Antibody variants against a Priestia AbrB/MazE/SpoVT family protein

The binder covers a long loop of the target, together with nearby strand residues and a spot on a helix, a surface that mixes hydrophobic, polar and acidic side chains. The target is an AbrB/MazE/SpoVT family DNA-binding domain-containing protein from Priestia, and the binder is an antibody Fv.

Target sequence: MKSTGIECVIREGGRVVIPSKLRSILAIRNKDILEIKKEHETIFLTKHDFVSVSIQEGYWYNPVDSKGRIVIPEDIRIQLNINNRDVLLVYMEDEFLVLKKQVE

Starting binder: VH: EVQLVQSGAEVKKPGESLKISCKGSGYTSDLYYVGWVRQMPGKGLEWMGIIFFATELKRYSPSFQGQVTISADKSITTAYLQWSSLKASDTAMYYCARIDLNPFKYKQYWGQGTLVTVSS VL: DIVMTQTPLSSPVTLGQPASISCRSSQSLLTKYGTNELSWLQQRPGQPPRLLIYKASKRASGVPDRFSGSGAGTDFTLKISRVEAEDVGVYYCMQLAQLPVTFGGGTKVEIK

Here is the predicted structure of the unmutated complex.
């Protein structure tokens, strides 16, 4: 898992901005669907692939908006105690954007 | 709880155009796929193509690319299958199928089918 | 394209006896998620297809437990432990691992 040196801030409704540099690297565009999974204390995000119609239980699916924002699912926010204005540390691992809540 | 209701049977002549529909009932998000499947009389199932409602991105089977048009109207939760010029070999039953993007349970729905008869 | 080969073409069975249907794919149906994207559909006479099994072995909602799916990779099996009259119809395997979606040729189950 490679640190990006980037932090994101959770906003109202669980929205986070995916930095434009990372969206460019991962080819994430407006209206693309991201697959979102929680494993332990970590959130994994990747672009939903249209090579197949493979739908996975345990994954949430949310669109990227015109400002490059994605909603972190409420179920995940509750499980990880993520609140408005909390900071998430951003990492990359292969095709995944990886988010971890900053521990104080 | 989602039901797919397809438009009624069609009797057409070669060369005519046709647009058939598949309407979803009930309240739904737009995070789902709708696929179209052909079944020629006495034959098996053939996948024609698929549309993702959220983005309207489409993919066609190579066998049907350029032969039909798949489209959607999200405002009325309806998918369409369209021919510009029907052939007798298009005589078949046409089904729509829906797969929802849902983290909790796999959901797949099928329409009742639309019989299309193309004859001179 | 992934070719799906289904056997037998016809499976006449005595009421109350088991039936077994095989499906083989030309490529592995195992996805990067560790799931085998093979579904089984039932089509009763005059009716649309109905999902029985998804991800090789998971029973869809409302499907009786006499239906079971197994297999991985390229070889898959649908079993009906005790065939009932309502099970008459054609059964299809369907792969969702790679576009285009492809189906097996179908197996007709009938009571002899």
């Amino acid at each position: 898992m490679k640190s990006t040196g980037i932090e994101c801030v959770i906003r109202e409704g669980g929205r986070v901005v995916i930095p434009s540099k990372l969206r460019s690297i991962l080819a994430i565009r407006n209206k693309d669907i991201l697959e979102i999974k929680k494993e332990h204390e970590t959130i994994f995000l990747t672009k939903h692939d249209f090579v197949s119609v493979s739908i996975q239980e345990g994954y949430w699916y949310n669109p990227v908006d015109s400002k490059g924002r994605i909603v972190i699912p409420e179920d995940i926010r509750i499980q990880l105690n993520i609140n408005n204005r909390d900071v998430l540390l951003v990492y990359m691992e292969d095709e995944f954007l990886v988010l971890k809540k900053q521990v104080e | 709880e989602v039901q797919l209701v397809q438009s009624g049977a069609e009797v057409k002549k070669p060369g005519e155009s046709l647009k058939i529909s598949c309407k979803g009932s009930g309240y739904t998000s737009d995070l789902y796929y709708v696929g179209w499947v052909r079944q020629m009389p006495g034959k098996g199932l053939e996948w024609m193509g698929i549309i993702f409602f959220a983005t309207e991105l489409k993919r066609y089977s190579p066998s049907f690319q350029g032969q039909v048009t798949i489209s959607a109207d999200k405002s009325i939760t309806t998918a369409y299958l369209q021919w510009s010029s029907l052939k007798a070999s298009d005589t078949a039953m046409y089904y729509c199928a829906r797969i929802d993007l849902n983290p909790f349970k796999y959901k797949q729905y099928w329409g009742q089918g639309t019989l299309v008869t193309v004859s001179s | 394209d992934i070719v799906m080969t289904q056997t037998p073409l016809s499976s006449p069975v005595t009421l109350g006896q088991p039936a077994s249907i095989s499906c083989r794919s030309s490529q592995s149906l195992l996805t990067k998620y560790g799931t085998n994207e093979l579904s089984w559909l039932q089509q009763r006479p005059g009716q649309p297809p109905r999902l029985l099994i998804y991800k090789a072995s998971k029973r869809a909602s409302g499907v009786p437990d006499r239906f079971s799916g197994s297999g991985a990779g390229t070889d898959f099996t649908l079993k009906i432990s005790r065939v009932e009259a309502e099970d008459v119809g054609v059964y299809y395997c369907m792969q969702l691992a790679q576009l285009p979606v492809t189906f097996g040729g179908g197996t007709k189950v009938e009571i002899k």

All structures and outcomes here are computed rather than measured, so experiments might show something different. Binder residues carry H: for the heavy chain or L: for the light chain, and target residues have no prefix. Numbering is sequential along each chain. Each candidate is made from and compared with the reference, the best design so far.

Candidate 1 is H:p.Ala54Thr + L:p.Tyr33Ala. H:Ala54 has no lasting contact, while L:Tyr33 in CDR-L1 hydrogen-bonds to Glu35 and lies against Glu35, Gln56 and Tyr59. Should it bind worse than the reference?

Result: Yes, it is predicted to bind worse. H:Thr54 reaches Ile33, but L:Ala33 retains only Gln56. Losing the tyrosine probably outweighs the added contact.

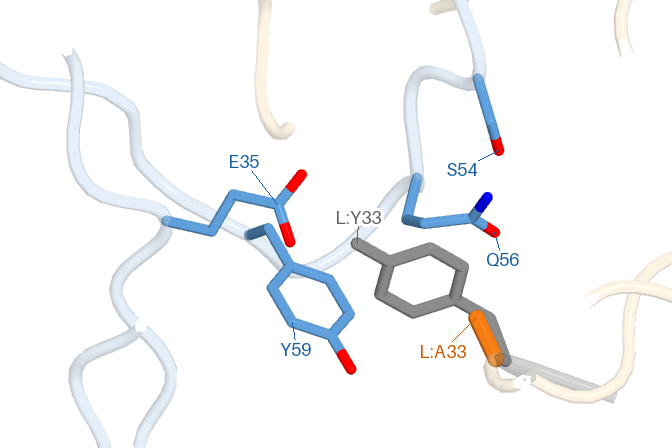
L:p.Tyr33Ala, with the old side chain gray, the new one orange, and target Glu35, Gln56 and Tyr59 blue. In every panel, a dashed line is a polar contact in that particular model; some don't hold up in repeat predictions, and the text doesn't count them.

Candidate 2 is H:p.Leu31Gln + H:p.Asn102Leu. H:Leu31 in CDR-H1 grazes Ile33 and Tyr61, and H:Asn102 in CDR-H3 grazes Ile55. What is this likely to do to binding?

Result: Likely nothing, by prediction. Both new side chains stay peripheral, which may explain why swapping polar and hydrophobic character is tolerated.

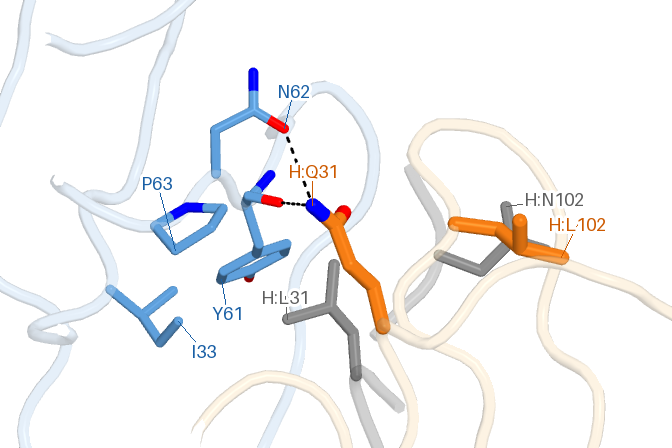
H:p.Leu31Gln + H:p.Asn102Leu with target Ile33, Tyr61, Asn62 and Pro63.

Candidate 3 is H:p.Phe52Tyr + L:p.Glu37Arg. H:Phe52 in CDR-H2 rests on Ile33 and Phe50, and L:Glu37 in CDR-L1 hydrogen-bonds to Ser54 and Gln56. How does it fare against the reference?

Result: It fares far worse in the model, which gives no reliable complex to inspect. Replacing a hydrogen-bond acceptor with a long cation is a plausible cause, but the added tyrosine hydroxyl could also matter.

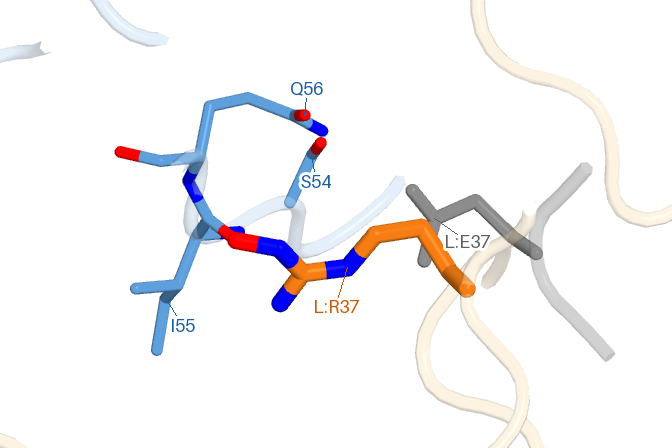
L:p.Glu37Arg with target Ser54, Ile55 and Gln56.

Candidate 4 is L:p.Glu37Asp + L:p.Lys55Gln. L:Glu37 bonds to Ser54 and Gln56, and L:Lys55 in CDR-L2 to the Ile55 backbone. Does the binder stick better?

Result: Yes, predicted binding improves, and this becomes the reference. L:Asp37 keeps the Ser54 bond and L:Gln55 the backbone bond. L:Lys32 gains a salt bridge to Glu35, while L:Lys58 loses one to Glu57. Shorter side chains may let the loop settle differently, though neither mutation is tested alone.

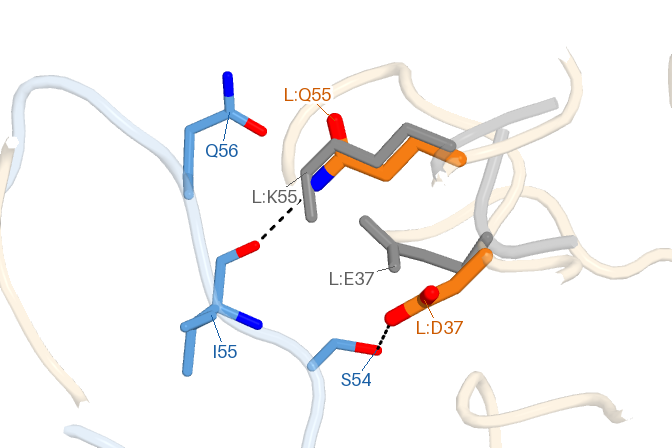
L:p.Glu37Asp + L:p.Lys55Gln with target Ser54, Ile55 and Gln56.

Candidate 5 is H:p.Tyr33Phe + L:p.Asp37Glu. H:Tyr33 in CDR-H1 hydrogen-bonds to His48 and touches Phe50 and Val53, while L:Asp37 bonds to Ser54. Should it bind worse?

Result: No, it is predicted to bind about the same. H:Phe33 keeps only Phe50, and L:Glu37 bonds to Gln56. New contacts from H:Phe104 to Trp60 and Asp75 may offset the losses.

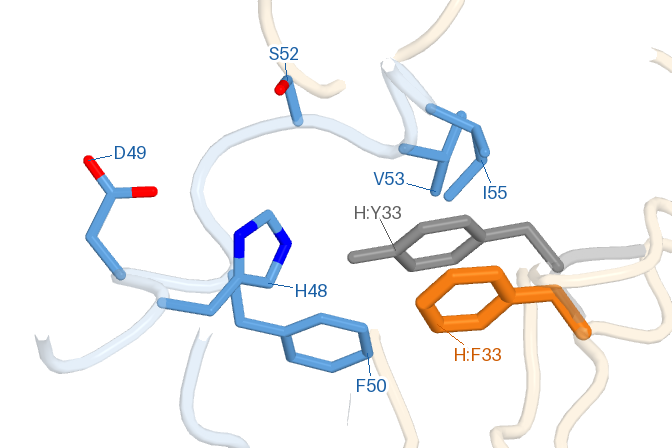
H:p.Tyr33Phe with target His48, Phe50 and Val53.

Candidate 6 is L:p.Asp37Glu + L:p.Leu99Ser. L:Asp37 bonds to Ser54. L:Leu99 in CDR-L3 touches Phe50, Val51 and Ser52 and pairs backbone to backbone with Val51. What is the likely effect?

Result: Essentially none is predicted. L:Glu37 bonds to Ser54 and Gln56, and L:Ser99 keeps its Val51 contacts. A backbone bond needs no particular side chain, which may be why serine suffices.

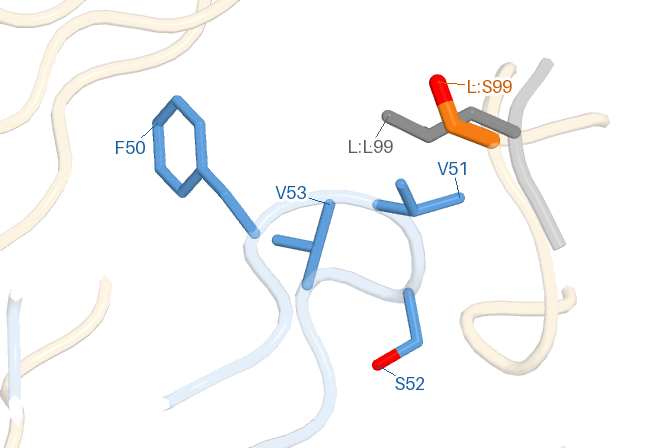
L:p.Leu99Ser with target Phe50, Val51 and Ser52.

Candidate 7 is L:p.Thr31Ser + L:p.Tyr54Met. L:Thr31 in CDR-L1 brushes Ser54, and the framework residue L:Tyr54 hydrogen-bonds to Glu57. How does it fare?

Result: It is predicted to fare worse. L:Ser31 still brushes Ser54, but L:Met54 has no hydroxyl and makes no lasting contact. The missing Glu57 bond is the likely cost.

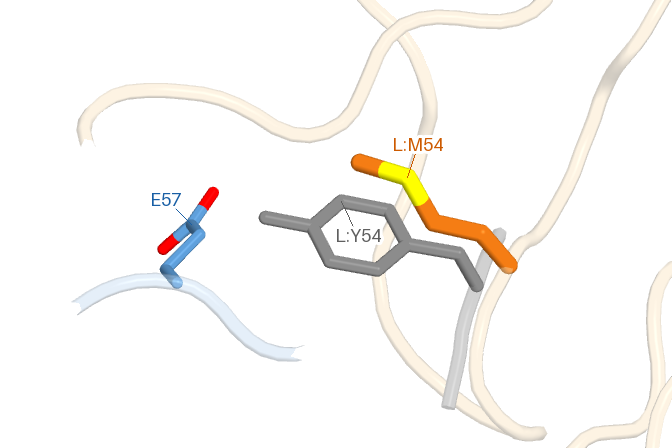
L:p.Tyr54Met with target Glu57.

Candidate 8 is H:p.Tyr106Leu + L:p.Tyr33Phe. H:Tyr106 in CDR-H3 touches Ile55 and makes a backbone hydrogen bond to Glu57. L:Tyr33 bonds to Glu35 and covers Ser54, Ile55, Gln56 and Tyr59. Does the binder stick better?

Result: No, modelled binding worsens. H:Leu106 keeps Ile55 without the Glu57 bond, and L:Phe33 loses only Glu35. Candidates 2 and 5 shed that Glu57 bond at no net cost, so suspicion falls on the L:Tyr33 hydroxyl.

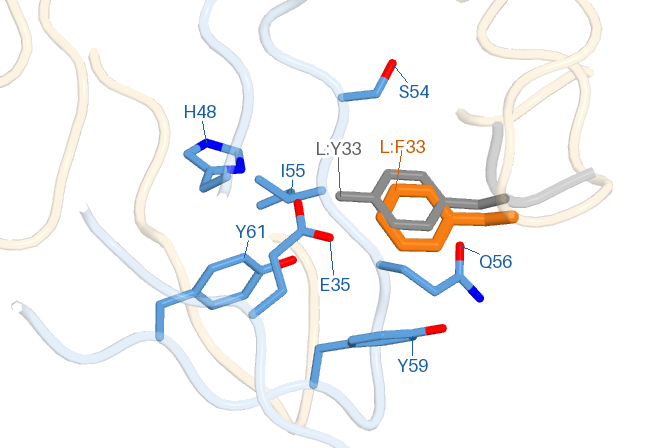
L:p.Tyr33Phe with target Glu35, Ser54, Gln56 and Tyr59.

Candidate 9 is H:p.Ala54Glu + H:p.Lys105Arg + L:p.Tyr33Arg + L:p.Asp37Glu. H:Ala54 skims Ile33 and H:Lys105 skims Glu57. L:Tyr33 spans Glu35 and the loop, and L:Asp37 bonds to Ser54. Should it bind worse?

Result: Yes, it is predicted to bind far worse. L:Arg33 forms a salt bridge with Glu35 but keeps only Gln56 on the loop, and L:Glu37 touches Ser54 without bonding. Charge pairing apparently cannot replace the ring, although the other mutations may contribute.

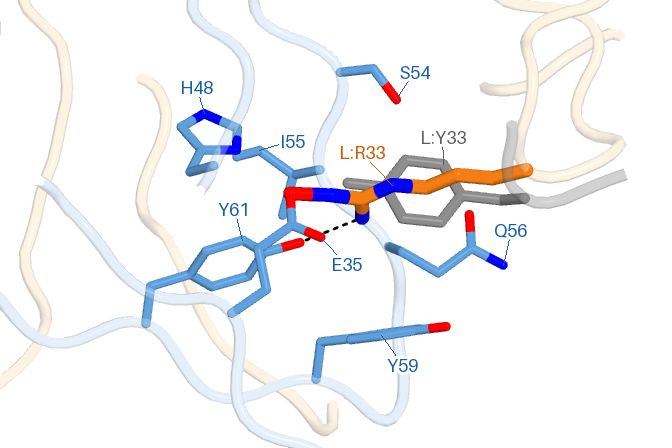
L:p.Tyr33Arg with target Glu35, Gln56 and Tyr59.

Candidate 10 is H:p.Tyr33Phe + H:p.Phe104Tyr + L:p.Asp37Glu + L:p.Gln98His. H:Tyr33 bonds to His48 and L:Asp37 to Ser54. H:Phe104 in CDR-H3 grazes Glu57 and Asp75, and L:Gln98 in CDR-L3 grazes Val51 and Ser52. What is this likely to do?

Result: Little or nothing to computed binding. H:Tyr104 gains a hydrogen bond to Asp75 and L:Glu37 one to Gln56, while H:Phe33 gives up His48 and Val53. Gains and losses may cancel.

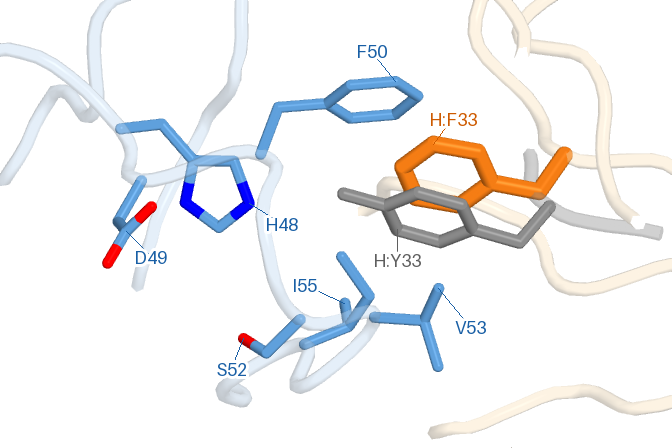
H:p.Tyr33Phe with target His48, Phe50 and Val53.

Candidate 11 is L:p.Tyr33Ser + L:p.Asp37Leu. The tyrosine links Glu35 with the loop, and the aspartate bonds to Ser54. How does it compare with the reference?

Result: It fares far worse in the prediction. L:Ser33 only bonds to Gln56, L:Leu37 merely touches Ser54, and L:Gln55 loses its bond to the Ile55 backbone. Removing both ring and acid probably undoes much of the light chain's hold.

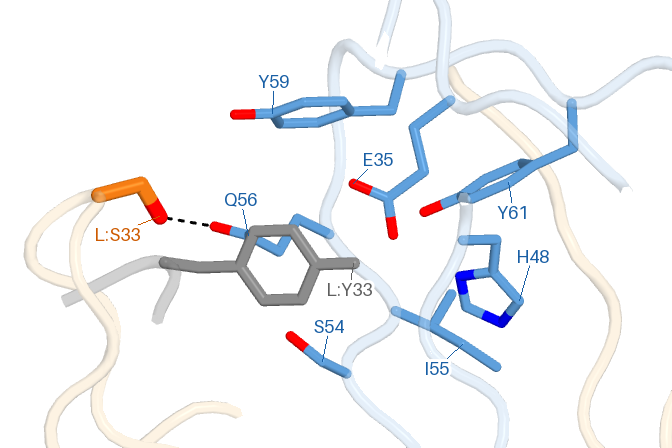
L:p.Tyr33Ser with target Glu35, Ser54, Gln56 and Tyr59.

Candidate 12 is H:p.Phe52Ile + H:p.Leu57Tyr + H:p.Leu101Ile + L:p.Lys58Asn. H:Phe52 meets Ile33 and Phe50, H:Leu57 meets Phe50, and H:Leu101 meets Ile55 and Tyr61. L:Lys58 brushes Gln56 and Glu57. Does the binder stick better?

Result: No, predicted binding gets worse. H:Tyr57 and H:Ile101 keep their partners, but H:Ile52 misses Ile33 and L:Asn58 sits clear of the target. H:Tyr106 and L:Tyr54 also lose their Glu57 bonds. Any of these losses could be responsible.

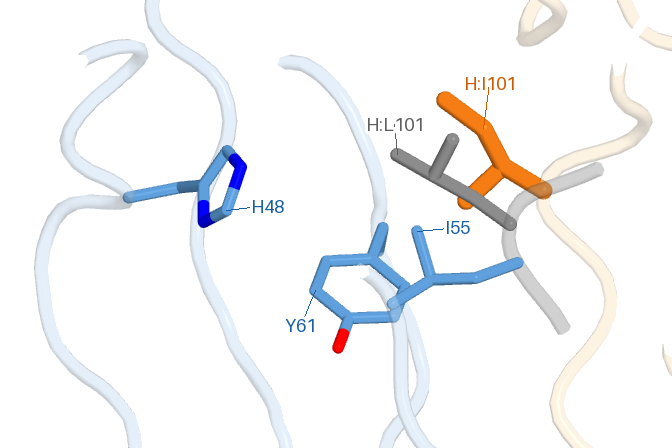
H:p.Leu101Ile with target His48, Ile55 and Tyr61.

Candidate 13 is H:p.Ile50Phe + H:p.Asn102Met. H:Ile50 in CDR-H2 lies against target Phe50 and Val53, and H:Asn102 skims Gln56, Tyr59 and Tyr61. Should it bind worse?

Result: No, it is expected to bind better, and it becomes the reference. H:Phe50 rests on Val53, H:Met102 stays peripheral, and L:Lys58 regains its Glu57 salt bridge. The ring may fill space beside Val53, but the contacts do not clearly explain the gain or assign it to either mutation.

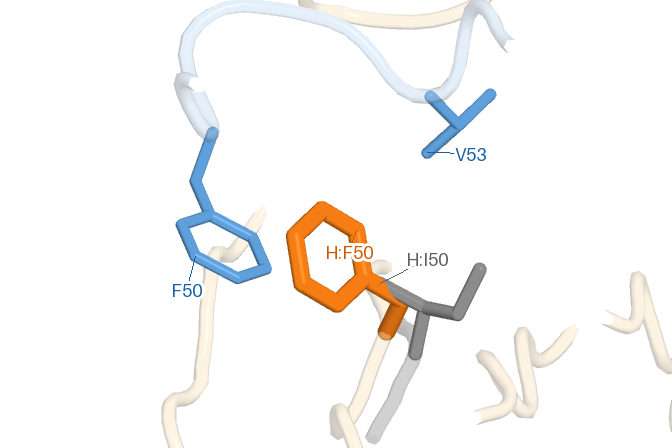
H:p.Ile50Phe with target Phe50 and Val53.

Candidate 14 is L:p.Gln55Leu + L:p.Gln98Trp. L:Gln55 bonds to the Ile55 backbone, and L:Gln98 grazes Val51 and Ser52. What is this likely to do to binding?

Result: Likely diminish it, according to the model. L:Trp98 hardly reaches Ser52, L:Leu55 has no side-chain donor, and H:Pro103 loses its backbone bond with Gly58. The Ile55 backbone probably prefers a polar partner.

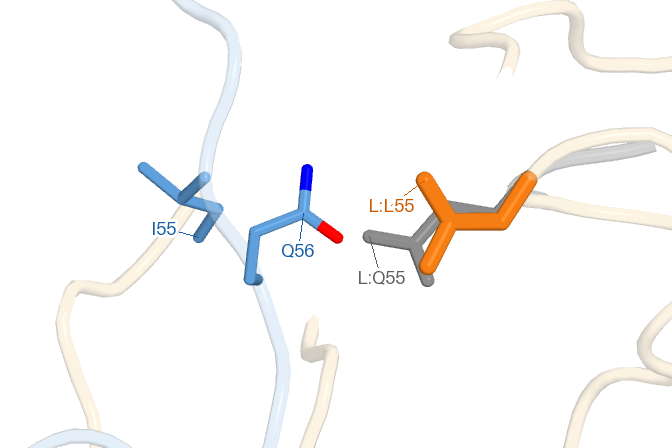
L:p.Gln55Leu with target Ile55 and Gln56.

Candidate 15 is H:p.Tyr33Phe + H:p.Met102Asn + H:p.Phe104Tyr + L:p.Gln55Lys. H:Tyr33 bonds to His48 and L:Gln55 to the Ile55 backbone, while H:Met102 and H:Phe104 make only glancing contacts. How does it fare?

Result: It is predicted to fare better and becomes the reference. H:Phe33 loses His48 but keeps Phe50 and Val53, H:Tyr104 bonds to Asp75, and L:Lys55 adds bonds to Ser54 and Gln56. Both aromatic swaps also occur in candidate 10 without a net gain, so the lysine or the changed surroundings may matter.

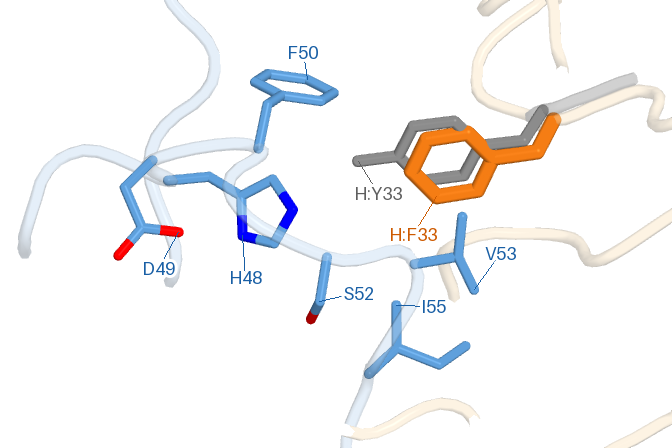
H:p.Tyr33Phe with target His48, Phe50 and Val53.

Candidate 16 is H:p.Lys105Asn + L:p.Lys32Tyr + L:p.Tyr33Thr + L:p.Asp37Gln. H:Lys105 skims Glu57, L:Lys32 forms salt bridges with Glu35 and Asp49, L:Tyr33 spans Glu35 and the loop, and L:Asp37 bonds to Ser54. Does the binder stick better?

Result: No, computed binding is far worse. L:Tyr32 trades the salt bridges for a hydrogen bond to Glu35, L:Thr33 reaches only Gln56 and Tyr59, and L:Gln37 shifts its bond to the Ile55 backbone. Lost charge pairing and lost packing probably add up.

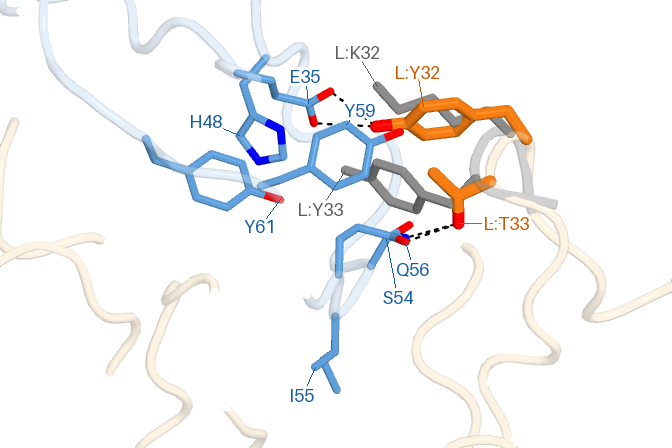
L:p.Lys32Tyr + L:p.Tyr33Thr with target Glu35, Gln56 and Tyr59.

Candidate 17 is H:p.Phe52Arg + L:p.Leu96Phe. H:Phe52 rests on Ile33 and Phe50, and L:Leu96 in CDR-L3 on Val53. Should it bind worse?

Result: Yes, it is predicted to bind far worse. L:Phe96 keeps Val53 and adds a backbone bond to Ser54, but H:Arg52 and H:Phe33 both lose target Phe50. A charge on this hydrophobic patch is the likelier culprit.

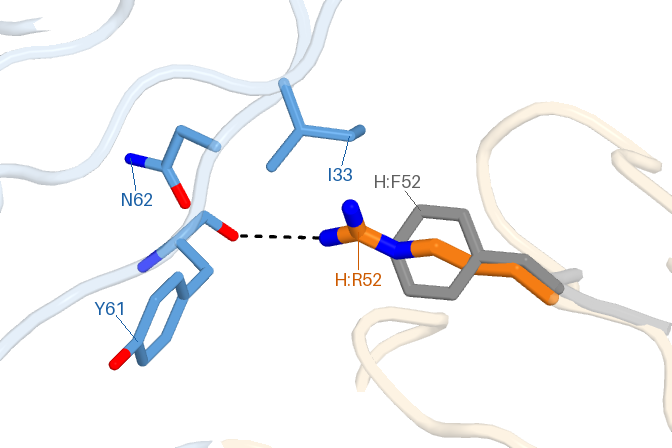
H:p.Phe52Arg, with the old binder laid onto the new pose, and target Ile33, Tyr61 and Asn62.

The best design overall is candidate 15, predicted to bind far better than the start. It differs from the start by H:p.Tyr33Phe + H:p.Ile50Phe + H:p.Phe104Tyr + L:p.Glu37Asp.

Final binder: VH: EVQLVQSGAEVKKPGESLKISCKGSGYTSDLYFVGWVRQMPGKGLEWMGFIFFATELKRYSPSFQGQVTISADKSITTAYLQWSSLKASDTAMYYCARIDLNPYKYKQYWGQGTLVTVSS VL: DIVMTQTPLSSPVTLGQPASISCRSSQSLLTKYGTNDLSWLQQRPGQPPRLLIYKASKRASGVPDRFSGSGAGTDFTLKISRVEAEDVGVYYCMQLAQLPVTFGGGTKVEIK

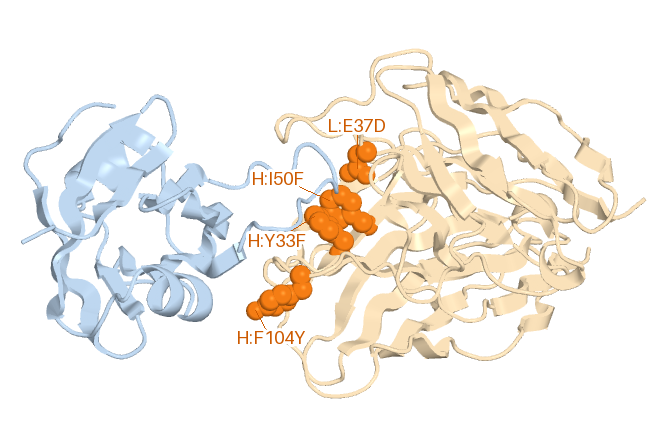
The final complex, with the target pale blue, the binder pale orange and side chains that differ from the start as orange spheres.

On the light chain, the predictions favor tyrosine at L:33, with its ring on the loop and its hydroxyl on Glu35. Every candidate replacing it ranks lower, though always alongside other mutations. Around it they favor aspartate or glutamate at L:37 for Ser54, lysine or glutamine at L:55 for the Ile55 backbone, tyrosine at L:54 for Glu57, and probably lysine at L:32 for Glu35 and Asp49.

On the heavy chain, they favor hydrophobic cover for Ile33, Phe50 and Val53, supplied in the best design by phenylalanines at H:33, H:50 and H:52. H:Tyr104 offers a bond to Asp75 of uncertain worth, while H:31, H:102 and L:99 appear tolerant. The predictions argue against arginine or isoleucine at H:52, arginine at L:37, hydrophobic replacements for the donors at L:54 and L:55, and above all losing the ring at L:33.